# Designing a minibinder for an archaeal SCP2 domain

The target is an SCP2 domain-containing protein from Archaea. Its binding site spans several helices and strands and the loops between them, mixing hydrophobic side chains with charged ones. Our binder is a helical minibinder of 91 residues.

Target sequence: MTMEAKIQELIDKCNNKMAENEEMRKEVESLKKVFNFDLDTEKYSMKLENAKIGDFKPEFAEDADVVVTTTPEYFEQLLSGDLRPMRAYITKKITIKGKIQDLMFLKKFF

Starting binder: GKSYAEKFIELLAKMAEAAEDGDQSKLMDMFKDFLKDNGIDVDSDDELDKVYDEDMAEYAPGFAIRAAAKSSSPLAQFYLLQYLLNLLRNN

This is the structural model for those sequences.
């Protein structure tokens, strides 16, 4: 069994939550992000745009803004709650890479 | 004075800065120190992680979205991923 069906459930639940919550939807509407999920033996891409996650494919997108790297086993544990996200991050069970932008923008935020 | 929520958001910003300049392995030590400074003493990493997840869910949804929108920082994107994962686990 691949993670595809579980990821589709994730996408559907997230889309439902964004659709139900007007405040969240308004905050997220300006985001446009293309994600690649590199799960070692499985590859996925998806797009967050207009407060909806779509374009879900079992392949990498060429123009990804964010690359998430983990394993199917760790990802399943993250979904079940057996592995907590920040613990996974600090122990490098999940890594995130994004495009490096101007650091001056980051300074303005902080 | 600042509310607990405002202090937690400031901590997330400091953690993002620290992760870019240093070792990400120390981020939860920063949170443990934050809890201690606010009168909260946790006995285990499991309890620490649970409180972090609860505080993220309660106080940080807007921050996670805005940080991911304004920055391509890995930790800013991770805060957004954390938020989305928490939505699933909490229905």
């Amino acid at each position: 069994m691949t993670m595809e069906a579980k990821i589709q459930e994730l996408i559907d639940k997230c889309n439902n939550k964004m659709a139900e919550n007007e405040e969240m939807r308004k905050e997220v509407e300006s985001l446009k992000k293309v994600f690649n999920f590199d799960l070692d033996t499985e590859k996925y891409s998806m797009k967050l745009e207009n407060a909806k996650i779509g374009d879900f494919k079992p392949e990498f997108a060429e123009d990804a803004d964010v690359v998430v790297t983990t394993t199917p086993e760790y990802f399943e544990q993250l979904l079940s709650g057996d592995l907590r996200p920040m613990r996974a991050y600090i122990t490098k069970k999940i890594t995130i890479k994004g495009k490096i932008q101007d650091l001056m923008f980051l300074k303005k935020f902080f | 004075g600042k509310s607990y929520a405002e202090k937690f958001i400031e901590l997330l910003a400091k953690m993002a800065e620290a992760a870019e300049d240093g070792d990400q392995s120390k981020l939860m030590d920063m949170f443990k120190d934050f809890l201690k400074d606010n009168g909260i003493d946790v006995d285990s990493d499991d309890e620490l992680d649970k409180v972090y997840d609860e505080d993220m869910a309660e106080y940080a949804p807007g921050f996670a979205i805005r940080a991911a929108a304004k920055s391509s920082s890995p930790l800013a994107q991770f805060y957004l991923l954390q938020y989305l994962l928490n939505l699933l686990r909490n229905n």

Every structure and outcome here is computed, with a model's judgment of the interface standing in for an assay. Mutations are always in the binder. Each mutant is compared with the parent sequence, the best design so far, and its mutations carry forward only if it takes that place.

## 1. K70M/S72D

Does the K70M/S72D mutant bind the target more tightly than the parent sequence?

Prediction: No, binding is essentially unchanged. In the binder's third helix, M70 rests against target F105 just as the lysine does. In the following loop, D72 forms a salt bridge with target K33, where serine only grazes the surface. An exposed ion pair may do little more than repay the cost of displacing water.

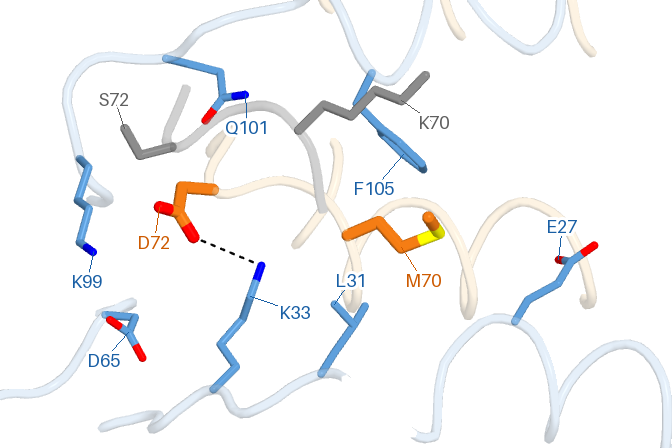
S72D and K70M near target K33, K99 and F105, with old side chains in gray, new ones in orange and target residues in blue. Dashes in these pictures mark polar contacts in a single prediction; the text follows the consensus of the predictions, so the two can differ.

## 2. D49E/P74E/L81D

Is there any binding benefit from D49E/P74E/L81D?

Prediction: None. The combination is a severe liability, and the binder can no longer be placed with confidence. In the parent, D49 pairs with target R87, while P74 and L81, in the fourth helix, lie against target I96 and F37. D49E conserves the charge, so the likelier trouble is putting carboxylates against hydrophobic side chains.

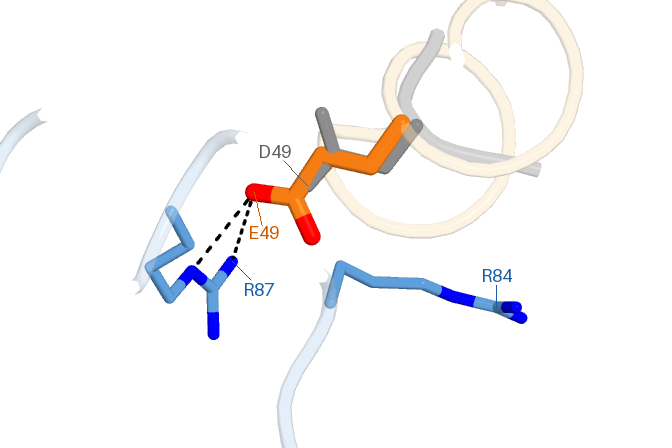
D49E beside target R84 and R87.

## 3. D49E/D53E/K70R

Would you expect D49E/D53E/K70R to help this binder engage the target?

Prediction: No, engagement seems unaffected. The longer acids preserve the third helix's salt bridges, E49 to target R87 and E53 to target R84, presumably because arginine is flexible enough to adjust. R70 adds a hydrogen bond to the backbone of target E27, with no net gain. Seeing D49E tolerated here strengthens our suspicion of P74E and L81D.

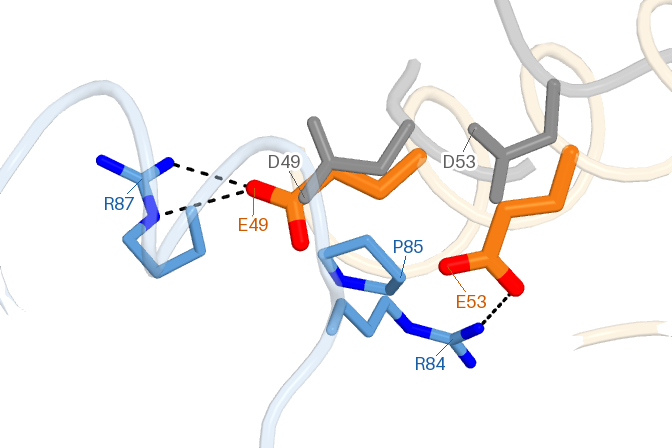
D49E and D53E with target R84, P85 and R87.

## 4. A68K/S72N

Does A68K/S72N tighten binding relative to the parent sequence?

Prediction: No; binding is weaker. Binder A68 makes a backbone hydrogen bond to target K33. With lysine there, the bond is gone and the binder shifts, with P74 and Q77 leaving target I96 and V66. K68 merely brushes target M104, and N72 target I100. A long side chain may not fit where the backbone approaches so closely.

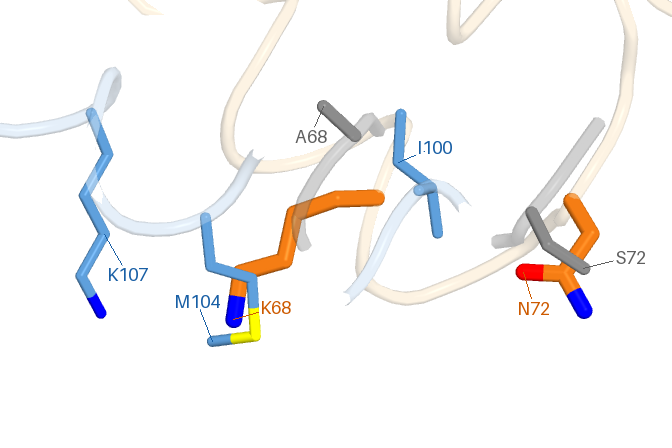
S72N and A68K near target I100, M104 and K107, with the old binder laid onto the new pose.

## 5. D49F/K70S/Q77I

Does binding gain anything from D49F/K70S/Q77I?

Prediction: No benefit, no harm. F49 gives up the salt bridge to target R87 but lies against M86, R87 and I90, while binder D46 takes over the ion pair. I77 extends the glutamine's contact with target V66 to F35 and I96, and S70 still meets target F105. Hydrophobic gains may be balancing polar losses.

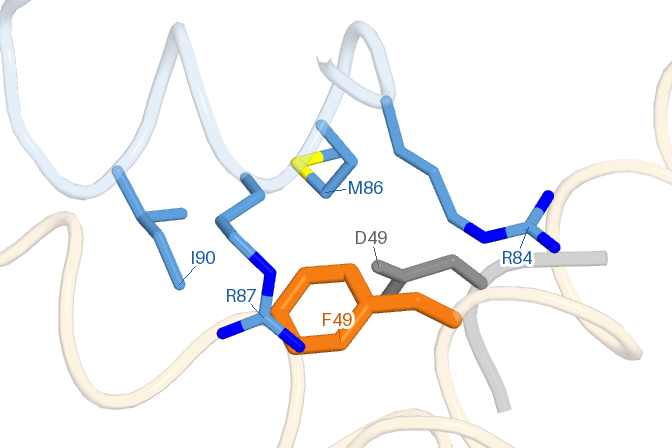
D49F among target R84, M86, R87 and I90.

## 6. L80K/N90W

Should L80K/N90W help the binder engage its target?

Prediction: No, it should hinder engagement. L80, in the fourth helix, sits at the edge of target L31 and F35, whereas K80 finds no stable partner. Near the binder's C terminus, neither N90 nor W90 holds a contact. A charge beside that hydrophobic patch is a plausible cause, though so little contact changes that this is uncertain.

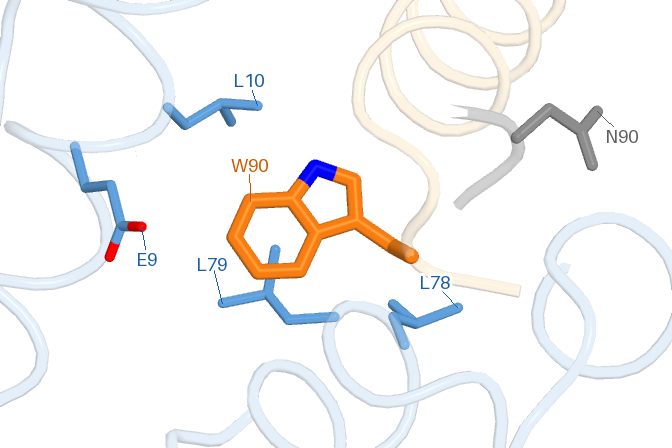
N90W near target E9, L10, L78 and L79, with the old binder laid onto the new pose.

## 7. L48Y/S72Q

Is the L48Y/S72Q mutant a tighter binder than the parent sequence?

Prediction: No; binding is far weaker, and no reliable pose emerges. In the parent, L48 only skims target R87, and S72 the stretch from target G98 to Q101. Such light contacts do not explain the result. Both replacements are larger, so crowding, perhaps within the binder itself, is one possibility.

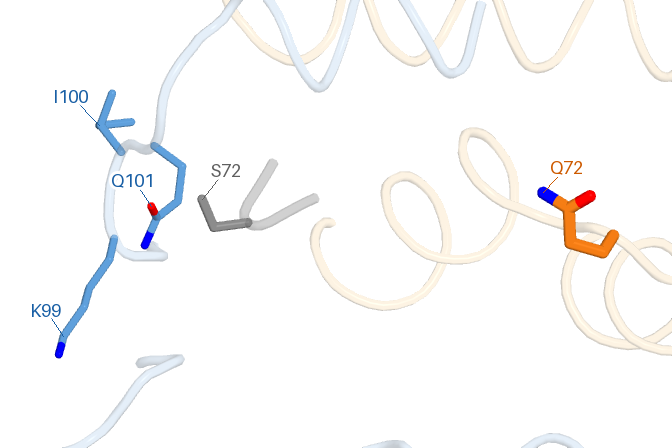
S72Q near target K99, I100 and Q101, with the mutant laid onto the parent's pose.

## 8. D23N/S25D/L88I

Is there a binding benefit to D23N/S25D/L88I?

Prediction: Yes, there is a benefit, and this mutant becomes the parent sequence. Late in the fourth helix, L88 lies against target L10, K13 and L79. I88 keeps L10, picks up C14 and makes a backbone hydrogen bond to K13. Binder I65 and L80 also settle onto target L31.

In the second helix, position 23 stays out of contact and position 25 still just grazes target I90. A better fit of the branched isoleucine is an attractive explanation, but we cannot separate the three mutations.

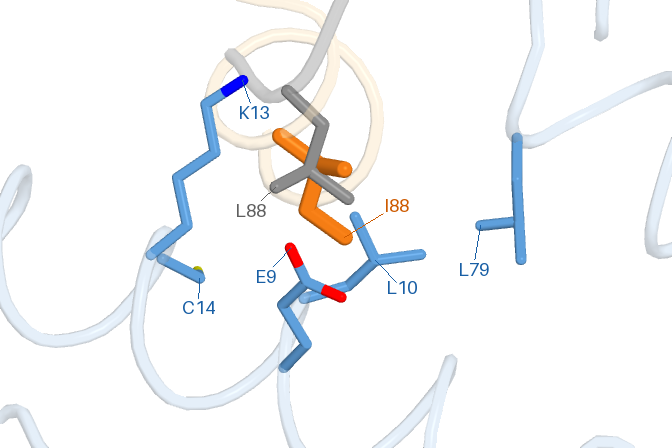
L88I with target L10, K13, C14 and L79.

## 9. Y52F/Y83F

Would you expect Y52F/Y83F to aid engagement?

Prediction: Yes, it should help, and both mutations join the parent sequence. Each removes a hydroxyl and keeps the ring. F52 still meets target M86, F83 still covers target M24 and V28, and binder M15 now reaches M86 too. These partners are nonpolar, so the hydroxyls may have been shedding water without gaining a hydrogen bond in return.

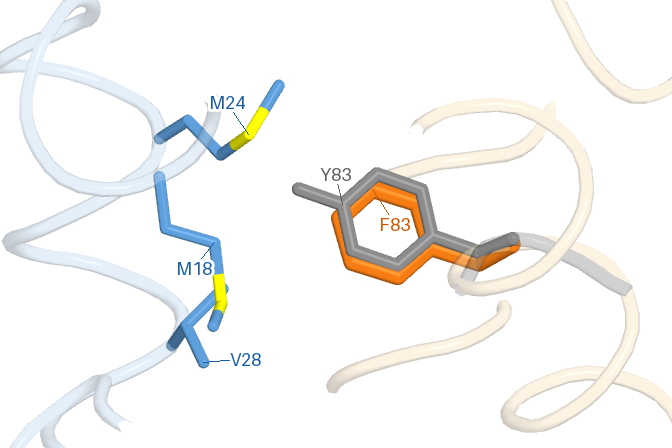
Y83F beside target M18, M24 and V28.

## 10. L48A/F52Y/S72A

Does L48A/F52Y/S72A give tighter binding than the parent sequence?

Prediction: No; binding weakens. In this parent, S72 hydrogen-bonds to the backbone of target K99, a bond A72 does not make. A48 loses the faint touch on target R87. Y52 keeps target M86, but binder M15 and L27 lose it. This fits a preference for phenylalanine at 52 without isolating it.

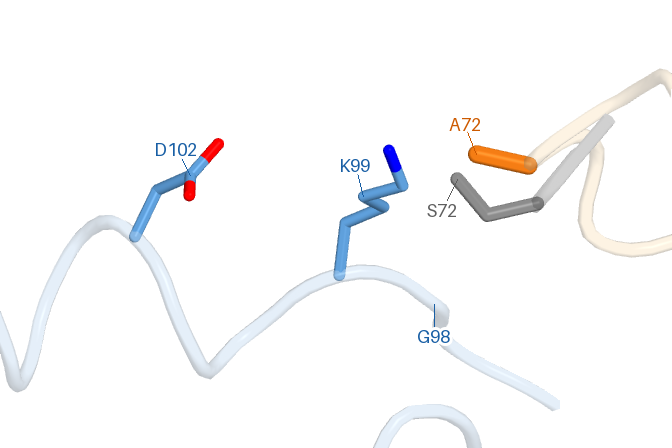
S72A near target G98, K99 and D102.

## 11. K26S/F78L

Any binding benefit from K26S/F78L?

Prediction: Yes, a benefit, so both mutations enter the parent sequence. Position 26 makes no lasting contact as either residue. L78, in the fourth helix, fits among target P85, M86, Y89 and I96, the same partners as the phenylalanine.

Its neighbors, however, gain: P74 and Q77 reach target I96, and L75 reaches target M86, while contacts with target F105, F109 and F110 fall away. The smaller hydrophobic side chain may let the helix seat more closely, although K26S could contribute indirectly.

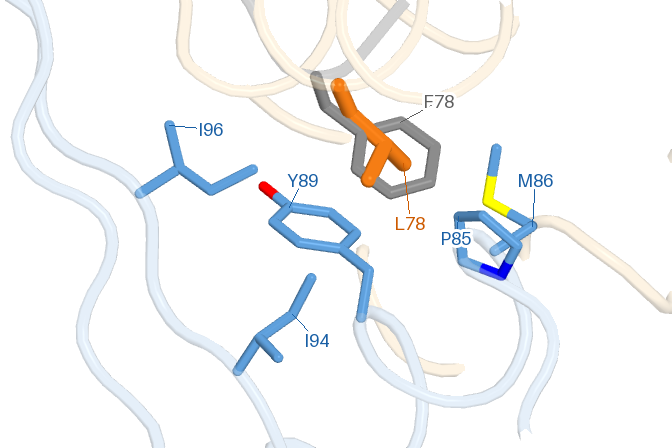
F78L among target P85, M86, Y89, I94 and I96.

## 12. F52L/L75F/L81G

Would F52L/L75F/L81G help the binder engage the target?

Prediction: No, it should greatly hinder engagement. L52 still touches target M86, F75 keeps target M86 and Y89, and position 81 has no stable contact before or after. Yet binder L27 and M28 lose M86, and the salt bridge from binder D45 to target R87 breaks. Redistributing bulk may disturb the cluster around M86, and glycine may destabilize the fourth helix.

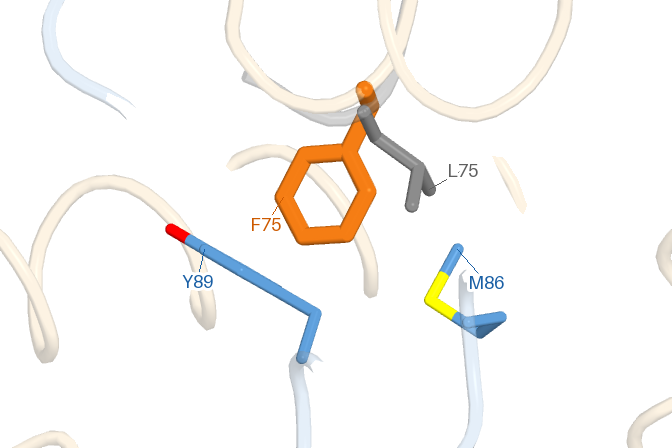
L75F next to target M86 and Y89.

## 13. Q24K/L78H

Does the Q24K/L78H mutant hold the target more tightly than the parent sequence?

Prediction: No; binding is weaker. K24 retains the glutamine's hydrogen bond to the backbone of target Y89 and adds contact with I90. H78 gains a hydrogen bond to the backbone of target P85 but loses M86, and binder P74 leaves target I96. Since phenylalanine and leucine are both accommodated here, histidine's polarity is the likelier problem.

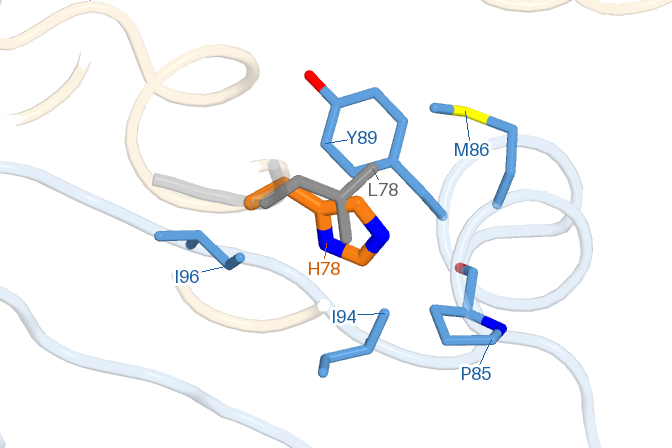
L78H among target P85, M86, Y89, I94 and I96.

## 14. L87N/R89Y

Does L87N/R89Y bring any binding benefit?

Prediction: Neither benefit nor harm. At the end of the fourth helix, N87 keeps target C14 and K17 but loses the leucine's contacts with M18 and M24. Y89 removes a positive charge from beside target R84 and hydrogen-bonds to the backbone of target L78. Relieved repulsion may offset the lost packing.

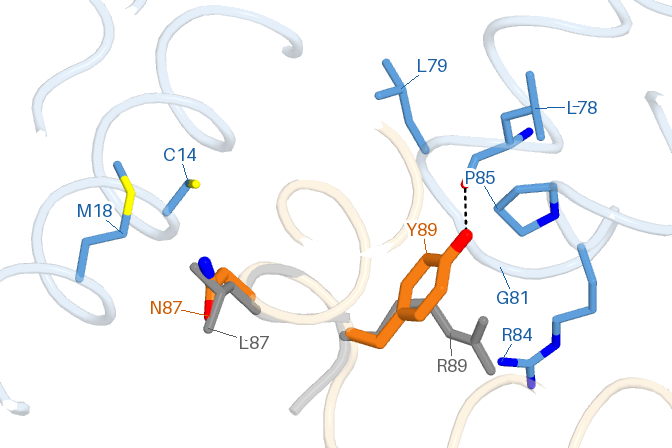
L87N and R89Y with target C14, M18, L78, G81 and R84.

## 15. A68V/A69G/I88D

Would you expect A68V/A69G/I88D to improve engagement?

Prediction: No, it should hinder it severely. V68 leans on target L31 and K33 but loses alanine's backbone hydrogen bond, and binder Q77 loses its own bond to K33. G69, like alanine, hardly reaches target L31, and may loosen the third helix. D88 forms a salt bridge with target K13 but puts a charge against hydrophobic L10. Any of these changes could contribute.

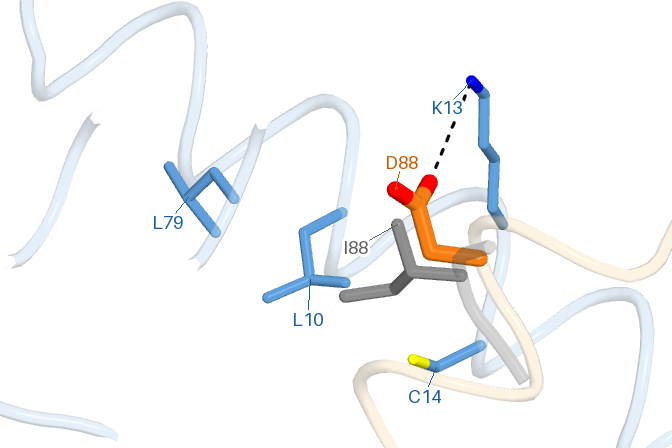
I88D with target L10, K13, C14 and L79.

## 16. D46N/Q77A/L80F

Is binding tighter with D46N/Q77A/L80F than with the parent sequence?

Prediction: No; it is weaker. A77 keeps target I96 but loses V66 and the hydrogen bond to K33. F80 only brushes target F35, whereas leucine nestles against both L31 and F35. Position 46 stays marginal to target R84. Isoleucine was tolerated at 77 in an earlier parent, so reach may matter more there than polarity.

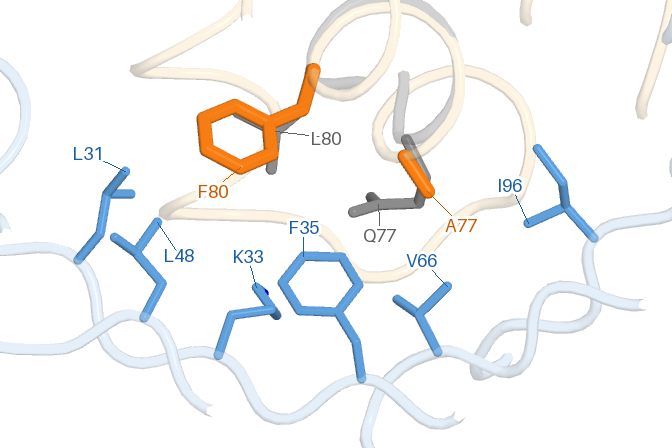
L80F and Q77A with target L31, K33, F35, V66 and I96.

## What this target wants

The best design comes from mutant 11 and carries D23N/S25D/K26S/Y52F/F78L/Y83F/L88I. It is predicted to bind far better than the starting binder, with a confidently modelled interface.

Final binder: GKSYAEKFIELLAKMAEAAEDGNQDSLMDMFKDFLKDNGIDVDSDDELDKVFDEDMAEYAPGFAIRAAAKSSSPLAQLYLLQFLLNLIRNN

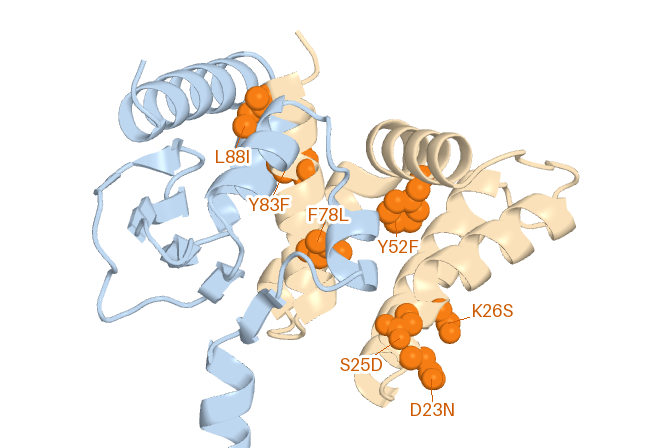
The final complex, with the target in pale blue, the binder in pale orange and side chains that differ from the start as orange spheres.

The predictions favor a well-fitted hydrophobic face on the binder's fourth helix: P74, L75 and L78 against the patch of target P85, M86, Y89 and I96, L80 on target L31 and F35, F83 on target M24 and V28, and I88 on target L10. Binder M15, L27, M28 and F52 close around target M86. The favored designs have phenylalanine rather than tyrosine at 52 and 83, and leucine at 78.

Around this core, the modelled interface sets acids against the target's basic residues: binder D45 and D49 with R87, D53 with R84, and D25 with K92. Binder Q24 hydrogen-bonds to the backbone of target Y89, while a small A68 and a longer Q77 both hold target K33. Binder positions 49 and 70 accept varied side chains.

The predictions argue against charged or polar residues at binder positions 74, 78, 80, 81 and 88, extra bulk at 68, and glycine within the helices, though each warning rests on mutations made in combination. An added salt bridge or hydrogen bond is no guarantee of predicted gain, especially where it comes at the expense of hydrophobic fit.